The target is an SRPBCC family protein from Halosimplex.

Target sequence: MRAAISRVVHASPETVAERLTPRAVVEAEGRFAVKDVSVEGDRTVVTAWPSGHPFATRFAFEDRPDGFAYWRLSEARPFVTAETTVTLVPEGDGERTRVEVASEVETAVPLPLVERAAARRRRRDIERLVARLDEIVH

Starting minibinder: PPPVDLEFVEFLRHIFRRLRRRRRAGRASAEEDAYYRVVKAIYQQFLAEMRNSDDPRYRRLFLRYFDLD

In silico complex, binder last:
């Protein structure tokens, strides 16, 4: 199942790439408080606390030619996974950027109700990210 | 390291409670009853893993998420 949203912001792709950091992304999704950001080889790892959990959650971020991708690192047995790609598309004469956010959502439970609910939950997460883009880049 | 995905447990709990509410209200279709039974079984499996965990933090969380009748 796929969840995807795009938005145009009035900032160059270079400005968006500089401001839309791994920390900013995780904070903007709104379910986590970031504790730490570290570089581990070709990856940036964000460590964050979800509300009500005694355990931190980790996210891996990797560069892509026109943006980046990220996913949750899990030592547990995950039943829902989502790899998210952020693509920065120039618009105008480079004065604006279309920020395309897409998640491929997979469940270990092949039930249509569960799959649709997981995709809807993920869509709400990326809606929160997209809603905060102006705040992040300006 | 945790033995289960707690975010997914919370997600399953939400779905389980929604289906149970509809079933208790007499508004569940046959398809929803089938989903209820499967979701309940999966949720029970996660609860058992938390109850039986070597990590006492998970055993304490079991009581918080235990919601079966």

All structures and binding outcomes here are computed, not measured.

## Mutant 1: F11V

Variant F11V is predicted to roughly preserve affinity. In the binder's first helix, Phe11 lies against the target's Ala117, Ala118 and Arg121. Valine still touches the alanines but no longer reaches the arginine. Some contacts elsewhere come and go, and the large ring appears dispensable. With nothing gained overall, we keep the starting design.

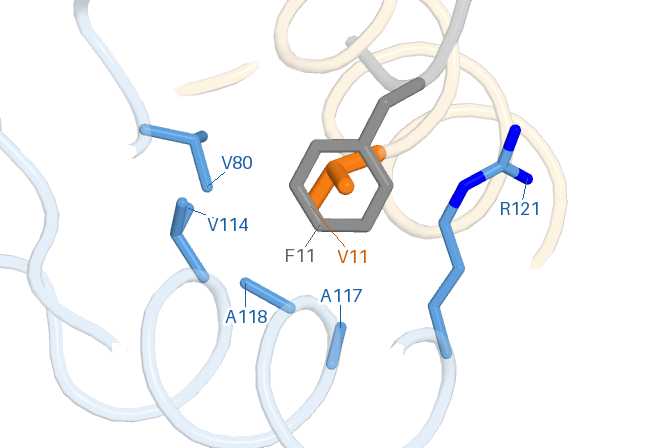
F11V near target Val114, Ala117, Ala118 and Arg121, with the old side chain gray, the new one orange and target residues blue. Only one of the repeated predictions is pictured each time, with dashes for its possible hydrogen bonds; the text follows the consensus of the predictions, so the two can differ.

## Mutant 2: L61F

L61F likely makes the binder tighter than the running best. Leu61, in its third helix, touches the target's Pro54. Phenylalanine covers both Pro54 and His53, and binder Leu6 now reaches Pro54 too. A flat aromatic face plausibly suits the proline and histidine rings of this loop. We carry L61F forward.

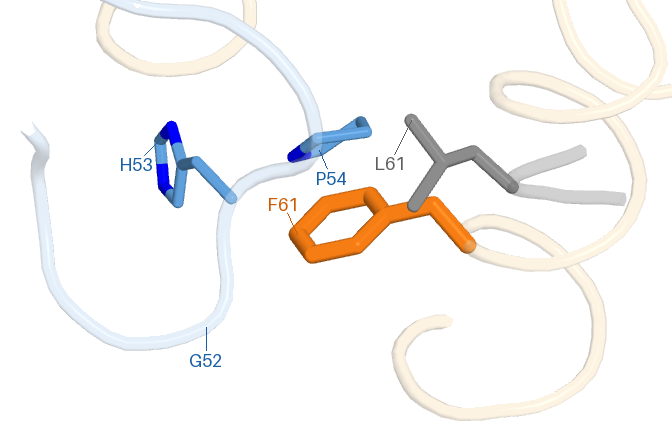
L61F beside target Gly52, His53 and Pro54.

## Mutant 3: F8R

Now, when it comes to F8R, predicted binding gets far worse. Phe8, in the binder's first helix, nestles against the target's Phe79, Val80 and Val109. With arginine there, no reliable bound arrangement emerges. The likely problem is the cost of burying a charge among nonpolar side chains.

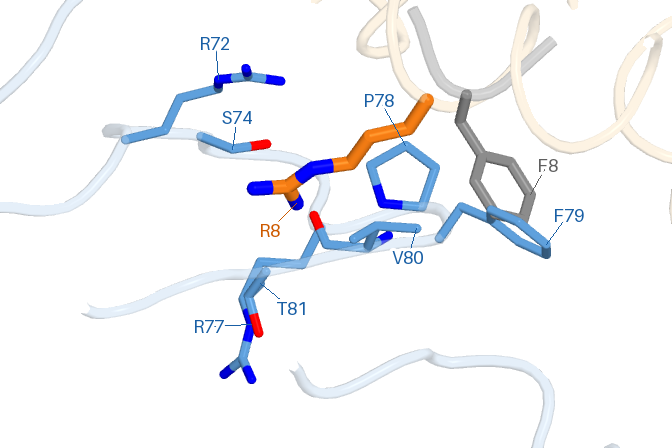
F8R with target Arg72, Pro78, Phe79 and Val80.

## Mutant 4: D5I/E49R/R64K

What D5I/E49R/R64K produces is much weaker predicted binding. In the running best, binder Asp5 and Glu49 form salt bridges with the target's Arg72 and Arg77, respectively, while binder Arg64 hydrogen-bonds to the backbone of target Gly52. The mutant cannot be placed with confidence. Removing one acid and reversing the other's charge probably suits those arginines poorly, but we cannot single out a replacement.

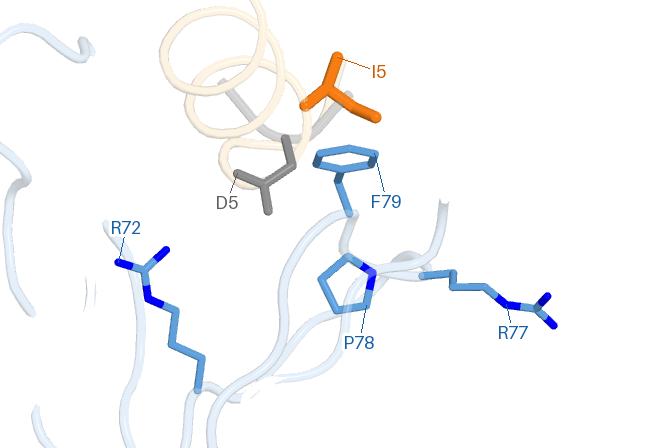
D5I near target Arg72, Arg77 and Phe79.

## Mutant 5: R57I

The R57I variant is expected to associate with the target less readily than the running best. Arg57, in the binder's third helix, rests on the target's Pro54 and Phe55, and isoleucine leaves the binding mode uncertain. Arginine can pack as well as carry charge, and its long, flexible chain may cover these rings better than a short, branched one.

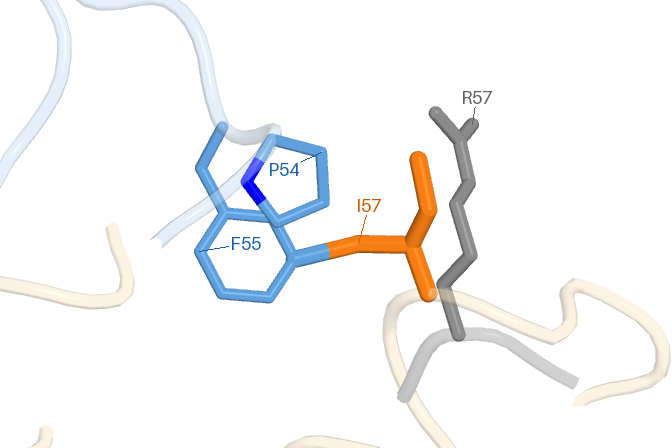
R57I beside target Pro54 and Phe55.

## Mutant 6: E7K/F11Y/F46Y

Variant E7K/F11Y/F46Y is predicted to lower affinity sharply. Binder Glu7 touches the target's Phe32 and pairs with its Arg72. Binder Phe11 contacts the target's Val80 and the helix around Ala117, and binder Phe46 meets target Arg77 and Phe79. The mutant yields no dependable complex. Lysine facing an arginine could be repelled, and the tyrosine hydroxyls could be awkward to bury, but these effects are not separated.

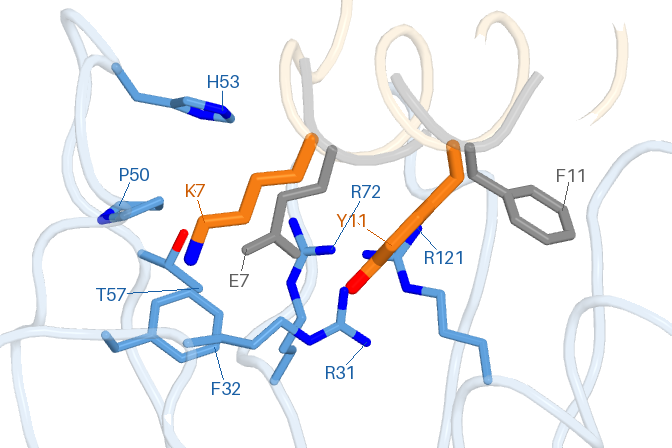
E7K and F11Y laid onto the earlier design's pose, with target Arg31, Phe32, Arg72 and Arg121.

## Mutant 7: P1L

P1L likely leaves the binder neither tighter nor looser than the running best. Pro1, at its N-terminal tip, has no lasting contact, whereas leucine reaches the target's Arg77. Binder Phe46 also trades target Phe79 for Pro78. An extra contact at a presumably mobile end seems worth little, and proline stays.

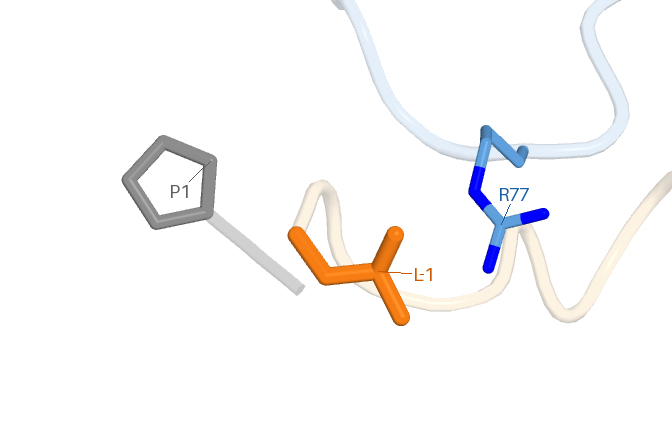
P1L near target Arg77, with the old binder laid onto the new pose.

## Mutant 8: F61I

Now for F61I: modelled binding gets worse. The binder gives up the ring that lies on the target's His53 and Pro54, and its placement becomes doubtful. Phenylalanine has now outperformed both leucine and isoleucine, which suggests that this spot rewards a broad, flat side chain beyond simple hydrophobicity.

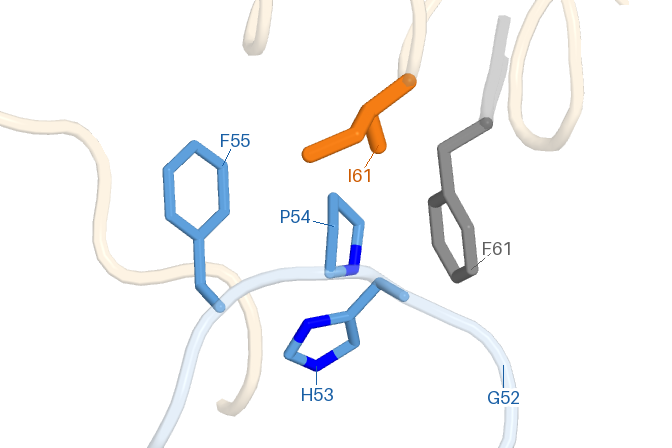
F61I against the target loop from Gly52 to Phe55.

## Mutant 9: Y35Q

What Y35Q produces is far tighter predicted binding. Tyr35, in the binder's second helix, leans on the target's Leu111, Pro112 and Leu113. Glutamine lets go of the proline, keeps both leucines and hydrogen-bonds to the Leu113 backbone. Its amide probably satisfies an exposed backbone group while its stem continues to pack. Y35Q joins L61F in the running best.

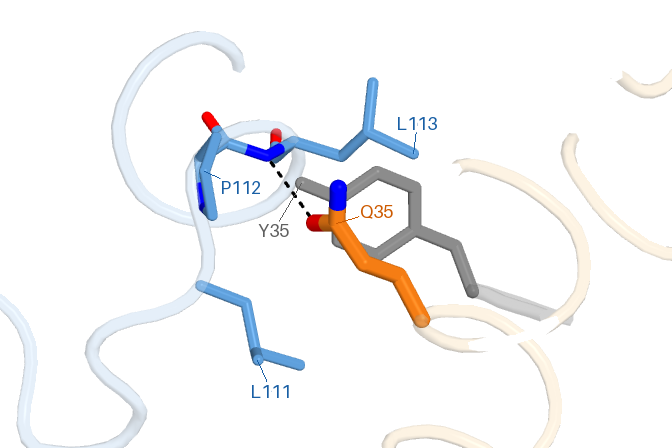
Y35Q with target Leu111, Pro112 and Leu113.

## Mutant 10: V4P/D5S/F46L

The V4P/D5S/F46L variant is expected to associate about as readily as the running best. At binder position 4, either residue only grazes the target's Ala76 and Arg77. Ser5 loses the salt bridge to target Arg72 but keeps a backbone-to-backbone hydrogen bond with Arg77. Binder Leu46 merely brushes Arg77, where phenylalanine packed against it and Pro78. The salt bridge seems expendable in this combination, which we do not adopt.

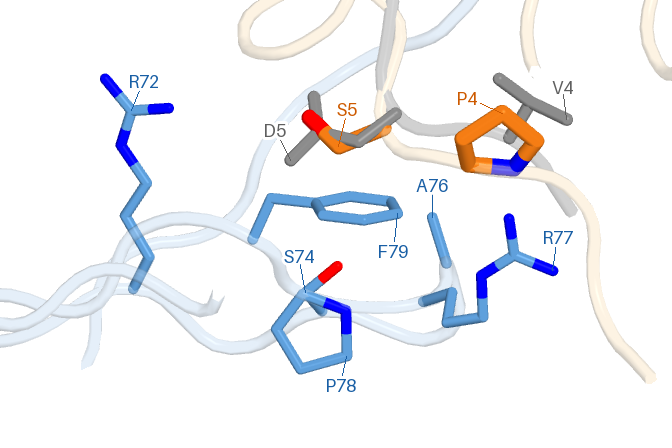
D5S and V4P near target Arg72, Ala76 and Arg77.

## Mutant 11: D5Q

Variant D5Q is predicted to lower affinity. In the binder's N-terminal loop, glutamine lies against the target's Ala76, Arg77 and Phe79, but loses both the Arg72 salt bridge and the backbone bond to Arg77. Binder Glu7 also parts from target Arg31. Since the serine mutant held its ground without the charge, the backbone pairing may matter more, and a short side chain may accommodate it better.

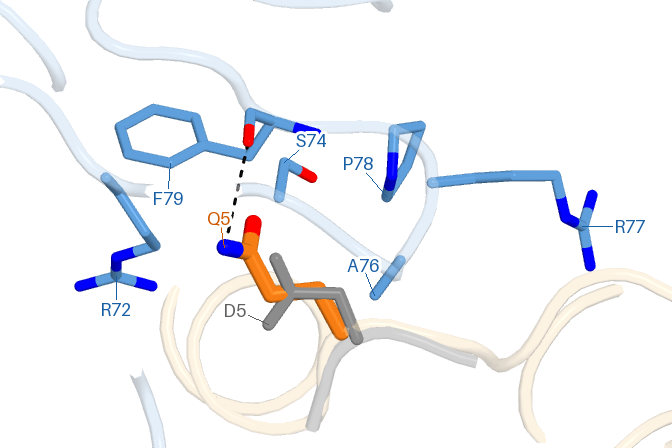
D5Q with target Arg72, Ala76, Arg77 and Phe79.

## Mutant 12: L6T/R23I/F46L

L6T/R23I/F46L likely gives a tighter binder than the running best. In the first helix, Thr6 keeps leucine's contacts with the target's Pro54 and Phe55 and adds a hydrogen bond to its His53. Binder position 23 stays clear of the target, and binder Leu46 retains target Pro78 but not Arg77. Binder Glu7 gains a hydrogen bond to target Thr57. The new polar contacts are a plausible explanation, though no replacement is isolated. We carry all three forward.

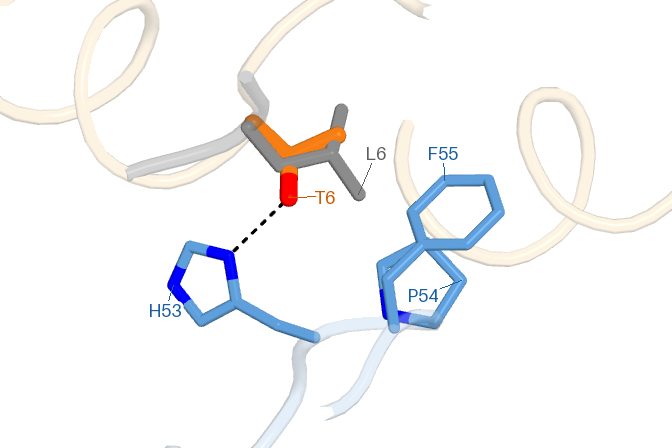
L6T beside target His53, Pro54 and Phe55.

## Mutant 13: Y58I

When it comes to Y58I, computed binding gets worse. Both residues, in the binder's third helix, touch the target's Phe55, so that contact alone does not explain the result. Elsewhere, binder Arg57 leaves target Pro54 and binder Glu49 leaves target Arg77, although binder Glu31 pairs with target Arg116. Tyrosine may help seat the binder as a whole.

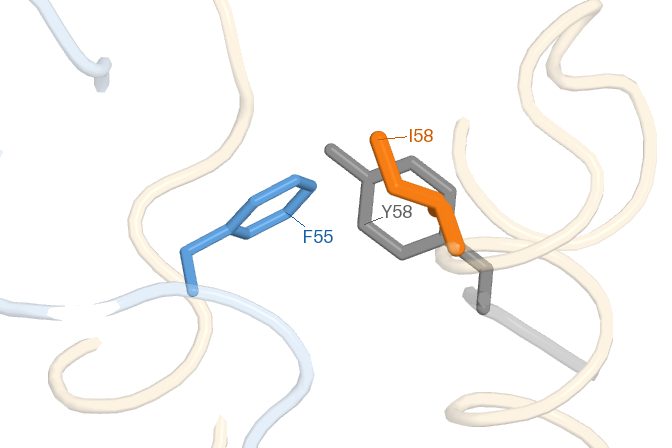
Y58I next to target Phe55.

## Mutant 14: L46M/E49W/R64I

What L46M/E49W/R64I produces is weaker predicted binding. In the binder's second helix, Met46 loses the target's Pro78, and Trp49 offers no steady contact in place of the Arg77 salt bridge. Binder Ile64 settles against target Gly52, which arginine only skimmed, but binder Asp5 loses its backbone bond to Arg77. Together, the replacements seem to loosen the hold on the Arg77 loop.

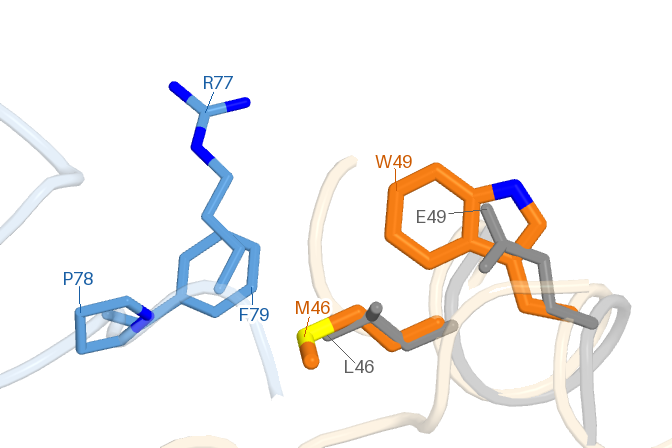
L46M and E49W near target Arg77, Pro78 and Phe79.

## Mutant 15: F8V

The F8V variant is expected to associate less readily than the running best. Binder Phe8 spans the target's Pro78, Phe79, Val80 and Val109, while valine reaches only Pro78 and Phe79. Taken with F8R, this suggests that the site needs both nonpolar character and enough bulk to fill it.

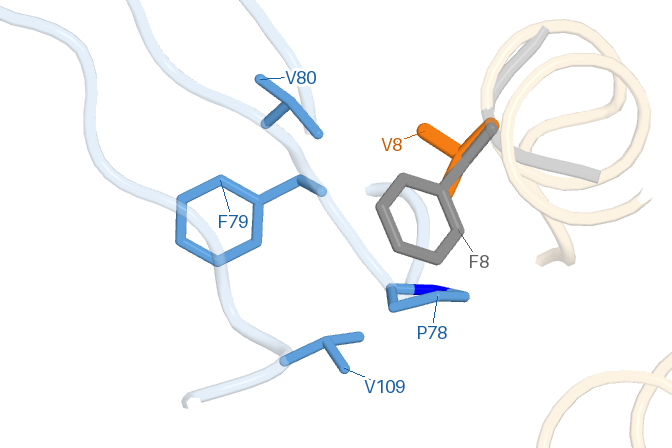
F8V with target Pro78, Phe79, Val80 and Val109.

## Mutant 16: V4P/L12I/R57L

Variant V4P/L12I/R57L is predicted to lower affinity. Binder positions 4 and 12 remain at the margins of the interface. Binder Leu57 keeps the target's Phe55 but misses Pro54, and the binder's N-terminal loop sheds contacts with target Ala76 and Arg77. The result echoes R57I, though here the loss cannot be assigned to position 57 alone.

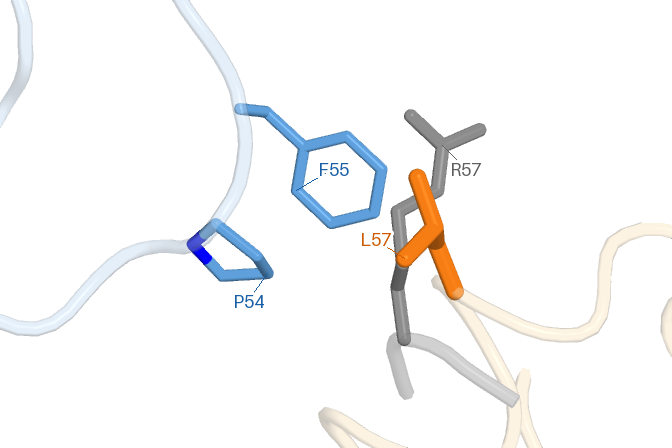
R57L beside target Pro54 and Phe55.

## What the predictions favor

The best design overall is mutant 12, carrying L6T/R23I/Y35Q/F46L/L61F. It is predicted to bind far better than the starting design, with a confidently modelled interface.

Final sequence: PPPVDTEFVEFLRHIFRRLRRRIRAGRASAEEDAQYRVVKAIYQQLLAEMRNSDDPRYRRFFLRYFDLD

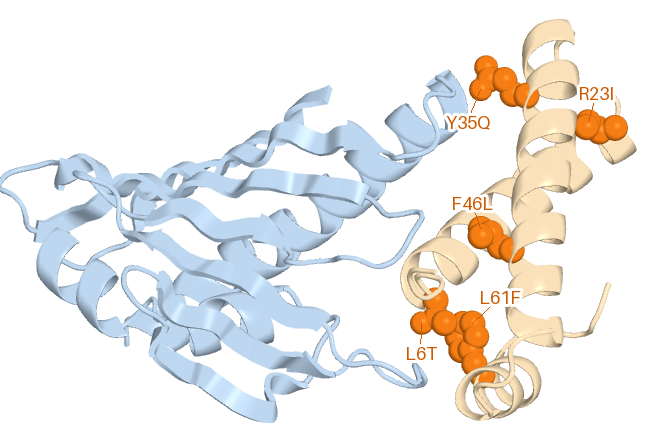
The final complex, with the target pale blue, the binder pale orange and side chains that differ from the start as orange spheres.

The predictions favor aromatic side chains at three binder positions: Phe8 in the target's Phe79, Val80 and Val109 patch, Phe61 on its His53 and Pro54, and Tyr58 by its Phe55. Long-chained Arg57 completes the cover of that Pro54 loop. Binder position 11, by contrast, tolerates valine.

They also favor side chains that both pack and hydrogen-bond: binder Gln35 at the target's Leu113 backbone and, less certainly, binder Thr6 at its His53. Binder position 5 seems to suit a short residue that preserves backbone pairing with target Arg77. Binder Glu7 and Glu49 complement the target's Arg31 and Arg77, although neither is tested alone.

What the predictions discourage is a positive charge or a small side chain at binder position 8, isoleucine at 57, 58 or 61, glutamine at 5 and, probably, positive charges facing the target's arginines.